# Substitutions in a minibinder against small ribosomal subunit protein eS4

The target is small ribosomal subunit protein eS4, represented by this sequence: MSHIKRQIIPKSWPIKRKGTAFVVKPTLGFSNSLPILIILRDLINVAQNRKEVKKMVNMKSILINGREVRDEKEGVLLFDVITLVPSKKHYRLSIFKNGKLNVEEIKESEANTKISKIVNKKILKGKKTQLNLSDGRNLLSEIKCNVNDSVLINLKTKKIEKCLPFTENSEVIVFSGKHAGEKGKIEKINPERKNAEIKLEKGNINVLIKQLMVIN

The starting minibinder is: GIIEEIRKLIEKLIKEYVKEGIDKGEFMDFDEPLSEESAKIAKKLRELLRKASEEELDEVVEILEEFSEKYGVNIFMVEAKGEYKIVITPLKQ

Predicted structure:
Amino acid sequence: MSHIKRQIIPKSWPIKRKGTAFVVKPTLGFSNSLPILIILRDLINVAQNRKEVKKMVNMKSILINGREVRDEKEGVLLFDVITLVPSKKHYRLSIFKNGKLNVEEIKESEANTKISKIVNKKILKGKKTQLNLSDGRNLLSEIKCNVNDSVLINLKTKKIEKCLPFTENSEVIVFSGKHAGEKGKIEKINPERKNAEIKLEKGNINVLIKQLMVIN
Amino acid sequence: GIIEEIRKLIEKLIKEYVKEGIDKGEFMDFDEPLSEESAKIAKKLRELLRKASEEELDEVVEILEEFSEKYGVNIFMVEAKGEYKIVITPLKQ
């Protein structure tokens, strides 16, 4: 396991039905947005109902990616960071085995960055490069980084701190499809078939490149 | 059987959501239904989902995926505190 993997995205968490909250989201392309209400009430379990969540929002007690929540319906995307201001606790919305969504508590040192995948790249006038990210963000970047690579975004500056290349031996997570939640290393990339062979402990799988995201 | 009844009720719930909530940017969940009809449906679904086997719940997830595509909405099944609930939200614009 690479040292970087522990700092950016935790290793896998098995989700058990008994005694563990989770969300099952049918795969309908990449759209893993959950209302912050569901996260606070059902996953973190710090609020009993919508009225309590609305109170937390009004008190400015909740941040998503460092920004105050305005509405209990606001969507949280995969790998977004949620902060509970009074308790100084931080969480990341993550995907686990069998495509189950849940949060993981993260350290304060990890709470200022978010990882995302580059799905498109556009050259604008004046030699500016726009990167279109899997979570719907569009960022201008001076860092050389390509489609299918991942970027580590600083949530305070909103600048890209690091490019994580999509290459052989890169550590990846499957974020959609049949194998959603699996983590492994890229063993071979098949551009013509638009898939990659991923090494898992239990054997190799073939996954569409559009369903993969480099995490280290 | 139980799956056929769950399927009918989920579709009915989605239609209520599309009628009442989608244009307002709301979401639907069992704890805070948008209408009295949604509340009746949610109560019945909660009872059926509690009784469903693991294999039947897997079939429910397949139904949710089918209906998400058919009706253009996000549908989630949440397991928390020993109960299953359905949440319906608009697709991302």

All structures and outcomes are computed rather than measured, with each effect drawn from a comparison of predicted interfaces.

(1) The first design carries Met77Ile in the binder's first strand, where methionine forms a backbone hydrogen bond with target Val24. The substitution is predicted to be tolerated, and the starting design remains the running best. Isoleucine keeps the bond, probably because this pairing of main chains needs no particular side chain.

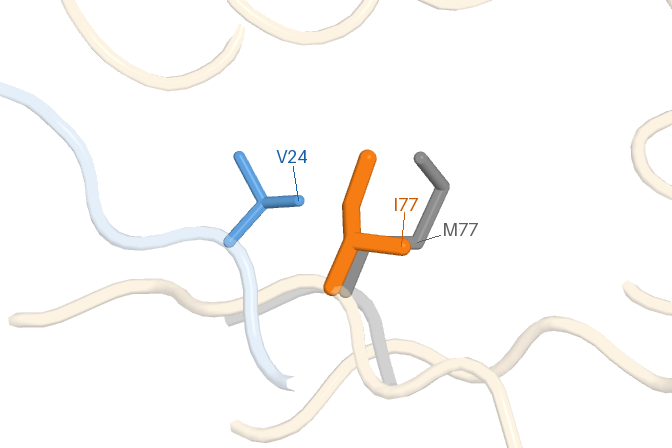
Met77Ile beside target Val24, with the old side chain in gray, the new one in orange and the target in blue. Here and below, any dashes link polar atoms that lie close in one sampled model; the text goes by what most predictions agree on, which may be fewer bonds.

(2) Asp29Asn + Lys85His alters two charged binder residues. Loop residue Asp29 forms a salt bridge with target Arg41, while Lys85, on the second strand, pairs with target Asp42 close to that same arginine. The modelled interface deteriorates sharply. Asn29 retains a hydrogen bond to Arg41, His85 has no lasting contact, and the binder shifts. Losing both salt bridges is the likely cause, although their contributions cannot be separated.

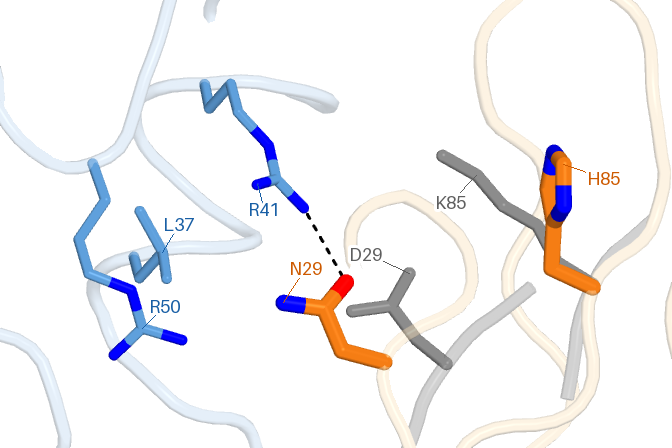
Asp29Asn + Lys85His near target Leu37, Arg41 and Arg50, with the old binder superposed on the new pose.

(3) In Glu26Tyr + Lys81Ser, both sites lie in binder loops. Glu26 forms salt bridges with target Arg50 and Lys73, whereas Lys81 only grazes target Asn45. Predicted affinity is lower. The binder moves, Tyr26 merely brushes Lys73, and Ser81 finds no steady partner. The missing acid offers the simplest explanation.

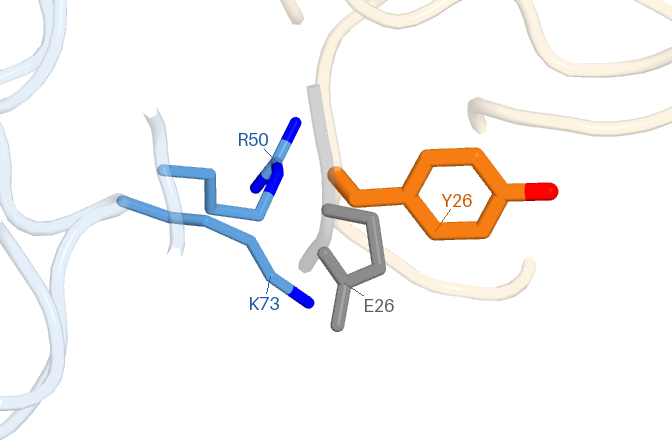
Glu26Tyr with target Arg50 and Lys73.

(4) Met77Leu returns to the binder position whose backbone pairs with target Val24. The modelled interface improves, making this the running best. The pairing persists as the binder resettles: its Phe76 and Val78 reach target Ile38 and its Gly25 backbone bonds to target Lys73, while some contacts with target Arg50 and Pro35 disappear. Leucine gains no contact itself, so its benefit is probably indirect.

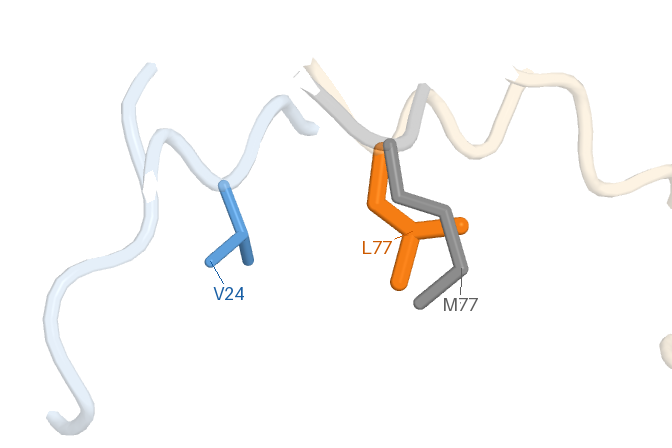
Met77Leu beside target Val24.

(5) Ile75Met + Val78Ile changes the residues at two further sites on the first strand. Ile75 lightly touches target Lys25 and Pro26, and Val78 rests against target Val23, Ile38 and Asp42. The design scores below the running best. Met75 gains a backbone hydrogen bond to Lys25, but Ile78 keeps only Ile38, and nearby packing is rearranged. The larger side chain may fit the valine's site poorly, though neither substitution is tested alone.

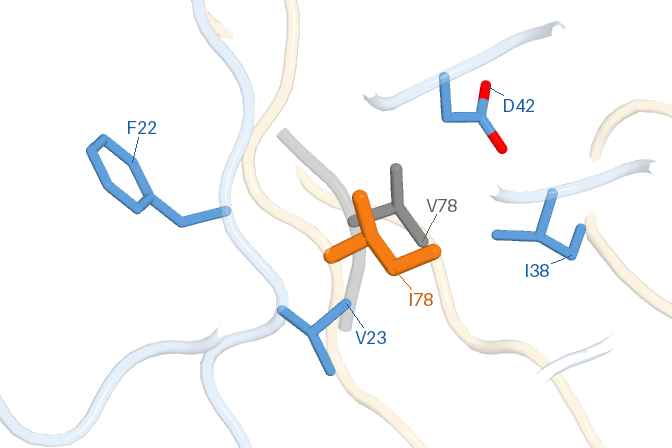
Val78Ile among target Phe22, Val23, Ile38 and Asp42.

(6) Ala80Asn enlarges a first-strand residue that lies against target Asp42. The predicted loss is large. Asparagine makes only glancing contact with target Arg41, Asp42 and Asn45, and the binder shifts, its third helix losing packing against target Val24 and Pro26. There appears to be little room here for a larger, polar side chain.

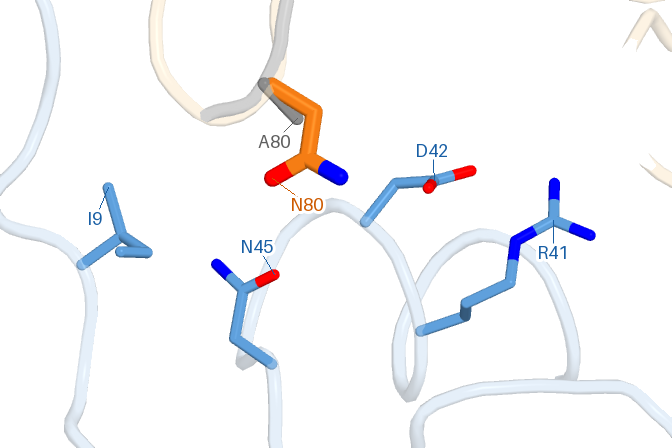
Ala80Asn near target Arg41, Asp42 and Asn45, with the old binder superposed on the new pose.

(7) Asn74Glu + Glu79Phe also falls on the first strand. Asn74 skims target Lys25 and Asn32, while Glu79 lies against target Phe22 and pairs with its backbone. The combination is predicted to be advantageous and joins Leu77 in the running best. Glu74 remains peripheral, but Phe79 keeps the backbone bond and spreads across target Lys16, Thr20 and Phe22. Binder Tyr84 now meets Phe22 too, suggesting that a small aromatic cluster supplies the gain.

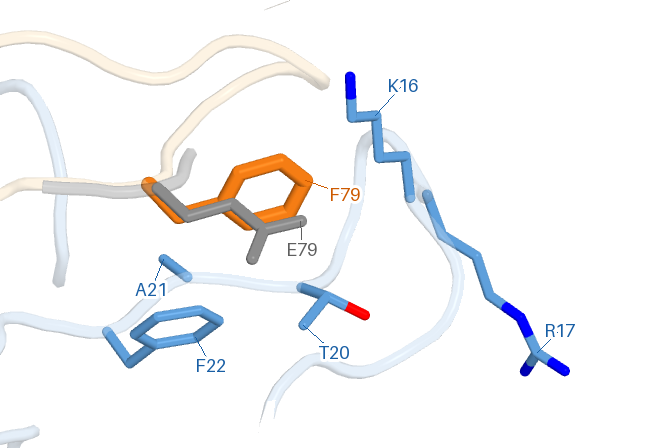
Glu79Phe near target Lys16, Thr20 and Phe22, with the old binder superposed on the new pose.

(8) Thr89Gln lengthens a second-strand residue that contacts target Pro35. Predicted affinity is essentially unchanged, so threonine stays. Glutamine preserves the contact and adds a hydrogen bond to the backbone of target Ser33, which may do little more than replace bonds to water.

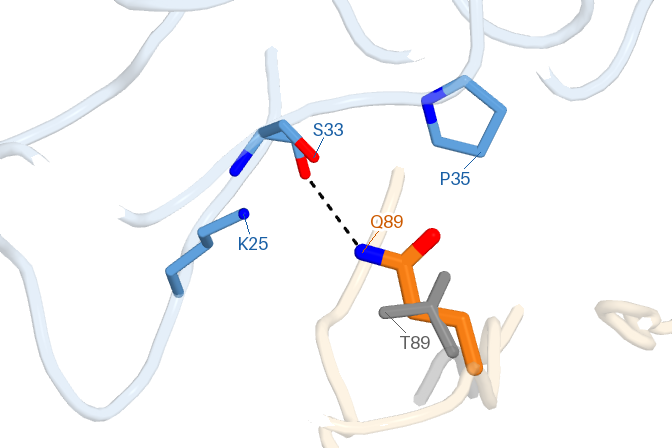
Thr89Gln with target Lys25, Ser33 and Pro35.

(9) Glu32Tyr replaces a binder loop acid that forms salt bridges with target Arg41 and Arg50, and also lies along Arg50 and bonds to its backbone. The design scores level with the running best and is not carried forward. Tyrosine keeps only the packing against Arg50. Either the polar contacts contribute little or the ring compensates for them.

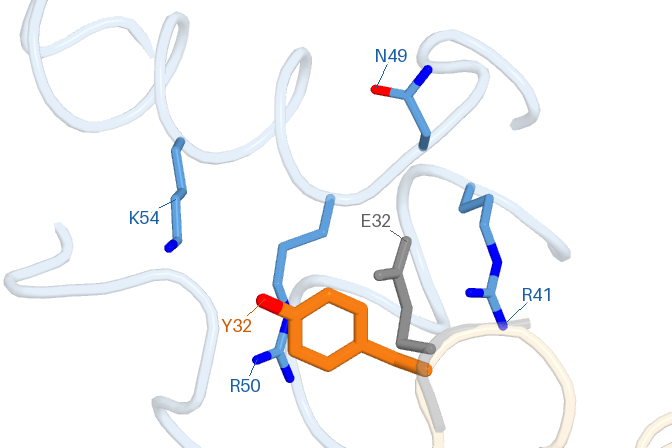
Glu32Tyr with target Arg41, Asn49, Arg50 and Lys54.

(10) Glu74Arg + Lys81Leu alters two marginal binder contacts, those of Glu74 with target Lys25, Asn32 and Ser33, and of Lys81 with target Thr20, Arg41 and Asn45. The modelled interface deteriorates. Arg74 hydrogen-bonds to Ser33 and Leu81 grazes Asn45, but the binder shifts, and its losses include the salt bridge from Glu26 to target Lys73. A positive charge near target Lys25 may be unfavorable, although Leu81 could also be responsible.

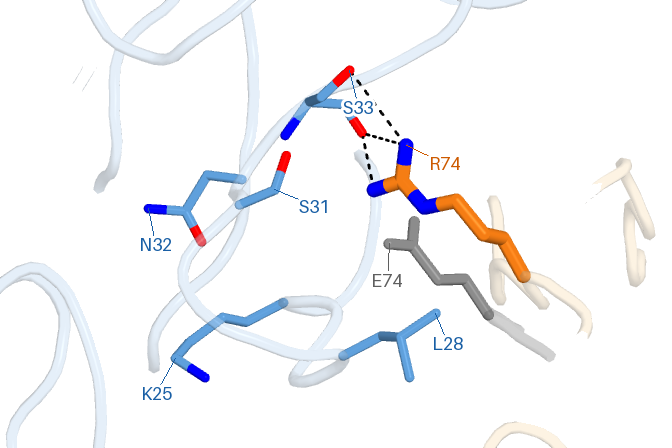
Glu74Arg near target Lys25, Asn32 and Ser33.

(11) Phe79Glu restores the original binder residue where the ring covers target Lys16, Thr20 and Phe22. The reversion is predicted to be damaging. Glutamate keeps the backbone bond and contact with Phe22, but the wider packing goes, as does the contact between binder Tyr84 and Phe22. This single substitution supports crediting phenylalanine for the gain in design 7.

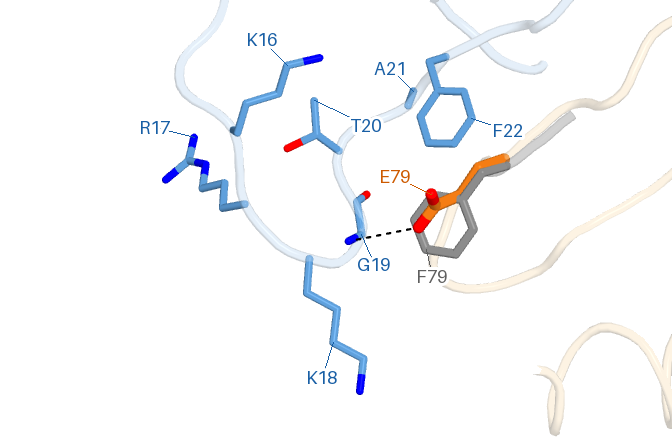
Phe79Glu beside the target segment from Lys16 to Phe22.

(12) Arg50Asp + Asp58Ile moves to the helices. The binder's own Arg50, in the second helix, has no steady target contact, and Asp58, in the third, hydrogen-bonds to target Trp13. The result is a predicted loss. Asp50 gains a salt bridge and a backbone hydrogen bond with target Lys16, while Ile58 exchanges the Trp13 bond for packing against target Ile9. These contacts do not readily explain the decline.

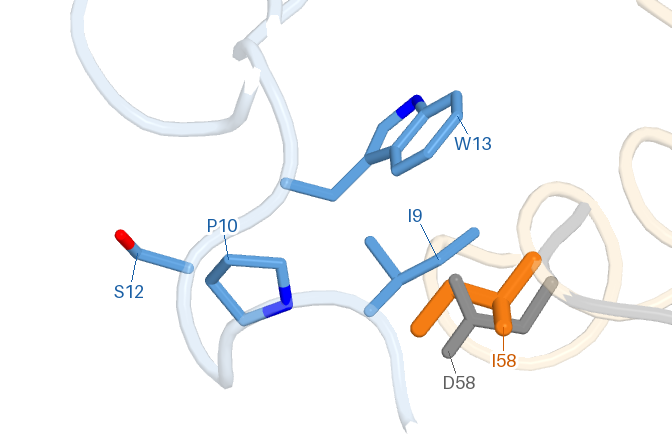
Asp58Ile with target Ile9, Pro10, Ser12 and Trp13.

(13) Val78Arg introduces a long, charged side chain where the binder's valine sits against target Val23 and Asp42. The design scores far below the running best, and no reliable binding arrangement is predicted. Despite the nearby acid, arginine is probably too bulky and too costly to bury in this partly hydrophobic site.

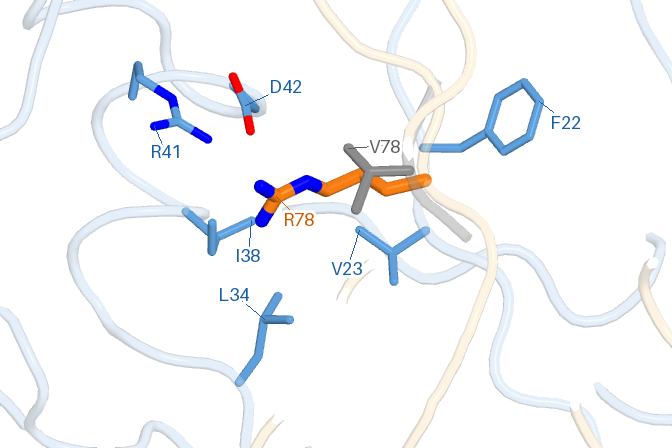
Val78Arg placed on the earlier design's pose, among target Val23, Leu34, Ile38 and Asp42.

(14) Asp29Leu + Phe76Asp removes one binder acid and adds another. Asp29 pairs with target Arg41, and Phe76 nestles against target Val23, Lys25 and Leu34. Predicted affinity is much lower, and the binder cannot be placed with confidence. Breaking the salt bridge and putting a charge on a hydrophobic patch are both plausible causes.

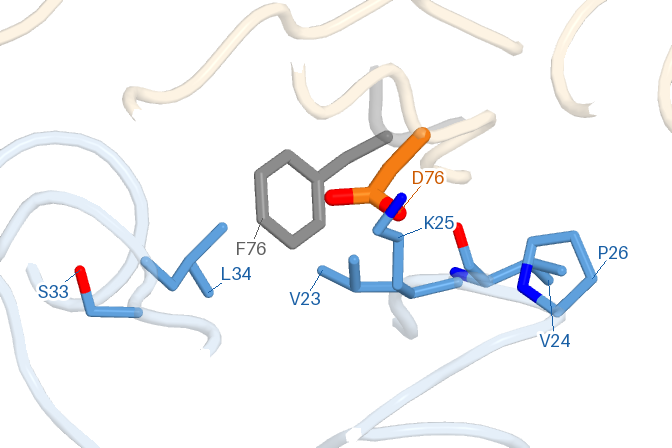
Phe76Asp placed on the earlier design's pose, near target Val23, Lys25 and Leu34.

(15) Glu74Leu + Lys81Thr revisits the binder's light contacts around target Lys25 and Asn45, respectively. The pair is predicted to be damaging. Leu74 settles against target Asn32 and Thr81 brushes Asn45, while binder Val61 loses target Pro26. As in design 10, both Glu74 and Lys81 are removed, so one or both may matter more than their sparse contacts suggest.

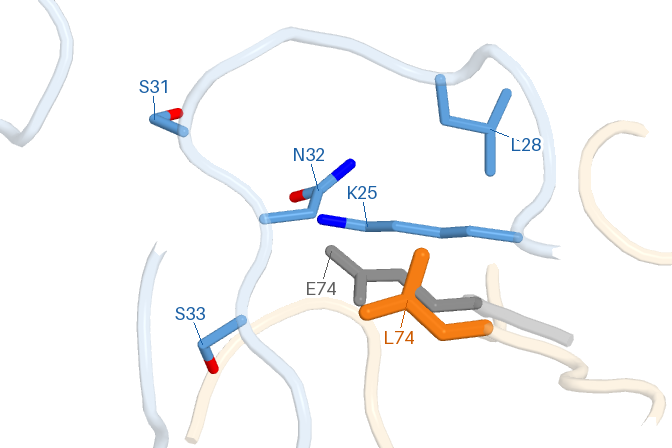
Glu74Leu near target Lys25, Asn32 and Ser33.

(16) Asp31Arg + Glu54Gln replaces two binder acids. Loop residue Asp31 forms a salt bridge with target Arg41 close to target Asp42, and third-helix Glu54 meets target Trp13 through packing and a backbone hydrogen bond. A severe predicted loss follows, with no trustworthy model of the complex. Repulsion between Arg31 and target Arg41 is a reasonable inference, but Gln54 may contribute.

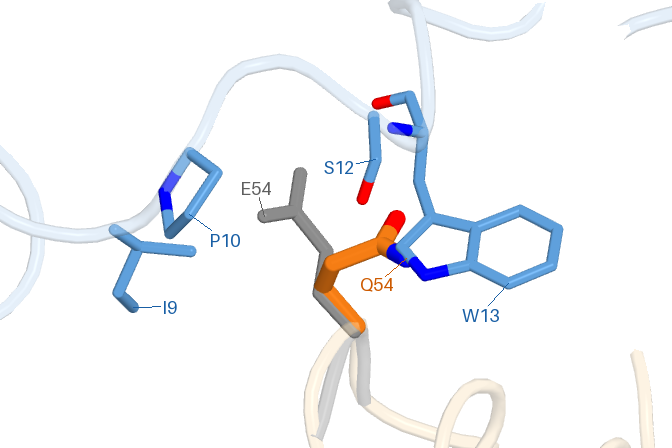
Glu54Gln placed on the earlier design's pose, near target Ile9, Pro10, Ser12 and Trp13.

(17) Leu77Trp + Gly82Trp adds two large rings to the binder. Leu77 touches target Trp13 and pairs with the backbone of target Val24, while loop residue Gly82 has no regular partner. The substitutions are predicted to be tolerated, leaving the running best unchanged. Trp77 keeps the bond and lies against Val24, and Trp82 reaches target Trp13 and Thr20. Binder Val61 loses target Val24 and Pro26, however, so the changes may cancel.

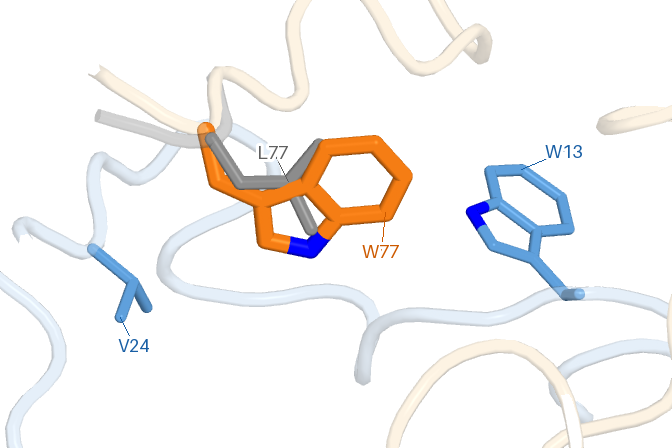
Leu77Trp with target Trp13 and Val24.

(18) Glu65Gly + Lys92Arg changes a third-helix residue that rests on target Pro26 and a binder loop residue without a stable contact. Predicted affinity is higher, and the design becomes the running best. Gly65 only grazes Pro26, and Arg92 lightly meets target Ser33, Lys73 and Gly75. Elsewhere, binder Gly25 regains its backbone bond to Lys73 and binder Val78 its contact with target Ile38. A subtle adjustment of fit may explain the gain, which cannot be assigned to either substitution.

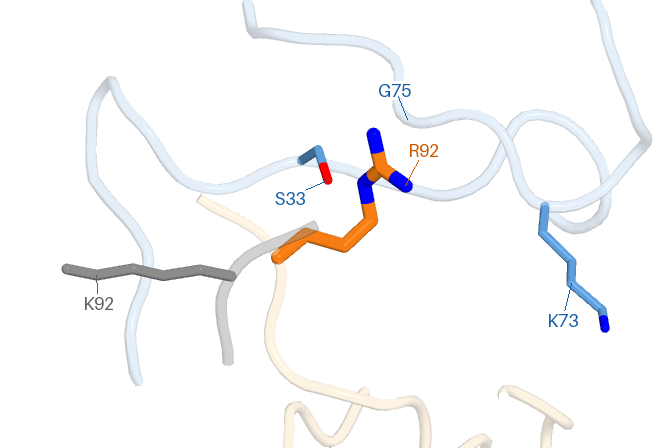
Lys92Arg with target Ser33, Lys73 and Gly75.

The best design overall carries Glu65Gly + Asn74Glu + Met77Leu + Glu79Phe + Lys92Arg. It scores far above the starting design, and its interface is predicted with confidence. Its sequence is: GIIEEIRKLIEKLIKEYVKEGIDKGEFMDFDEPLSEESAKIAKKLRELLRKASEEELDEVVEILGEFSEKYGVEIFLVFAKGEYKIVITPLRQ

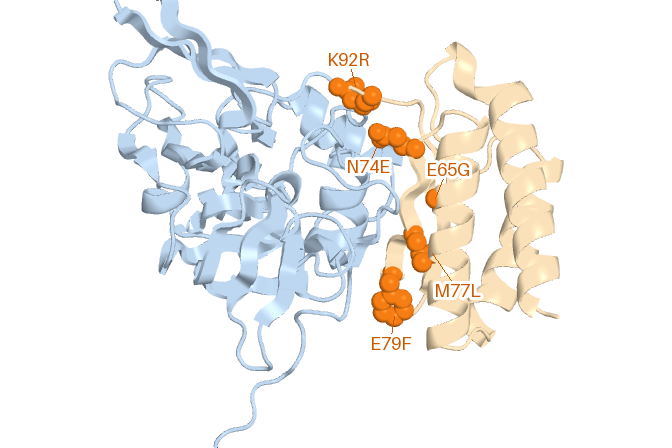
The final complex, with the target in pale blue, the binder in pale orange and side chains that differ from the start as orange spheres.

The predictions favor a binder whose first strand pairs with the backbone of target Phe22 and Val24 and presents well-fitted nonpolar side chains. Binder Phe76 and Val78 cover the patch around target Val23 and Ile38, while Phe79, joined by Tyr84, covers target Phe22. Leucine is the preferred residue among those tried at binder position 77, and alanine suits position 80. Binder Val61, Leu64, Phe27 and Val87 extend the nonpolar surface, although none is varied.

Beside this core, the predictions favor charges that complement the target: an acid at binder position 26 for target Arg50 and Lys73, acids at 29 and 31 for target Arg41, and Lys85 for target Asp42. Binder Glu74 also pairs with target Lys25 in the final model. The evidence for these charges comes from paired substitutions and is therefore less direct.

The changes to avoid are bulk or charge at binder position 78, a larger polar residue at 80, probably an acid at 76, and removal or reversal of those complementary charges. Binder positions 32 and 89 appear more permissive, and extra contacts at the rim do not by themselves ensure higher predicted affinity.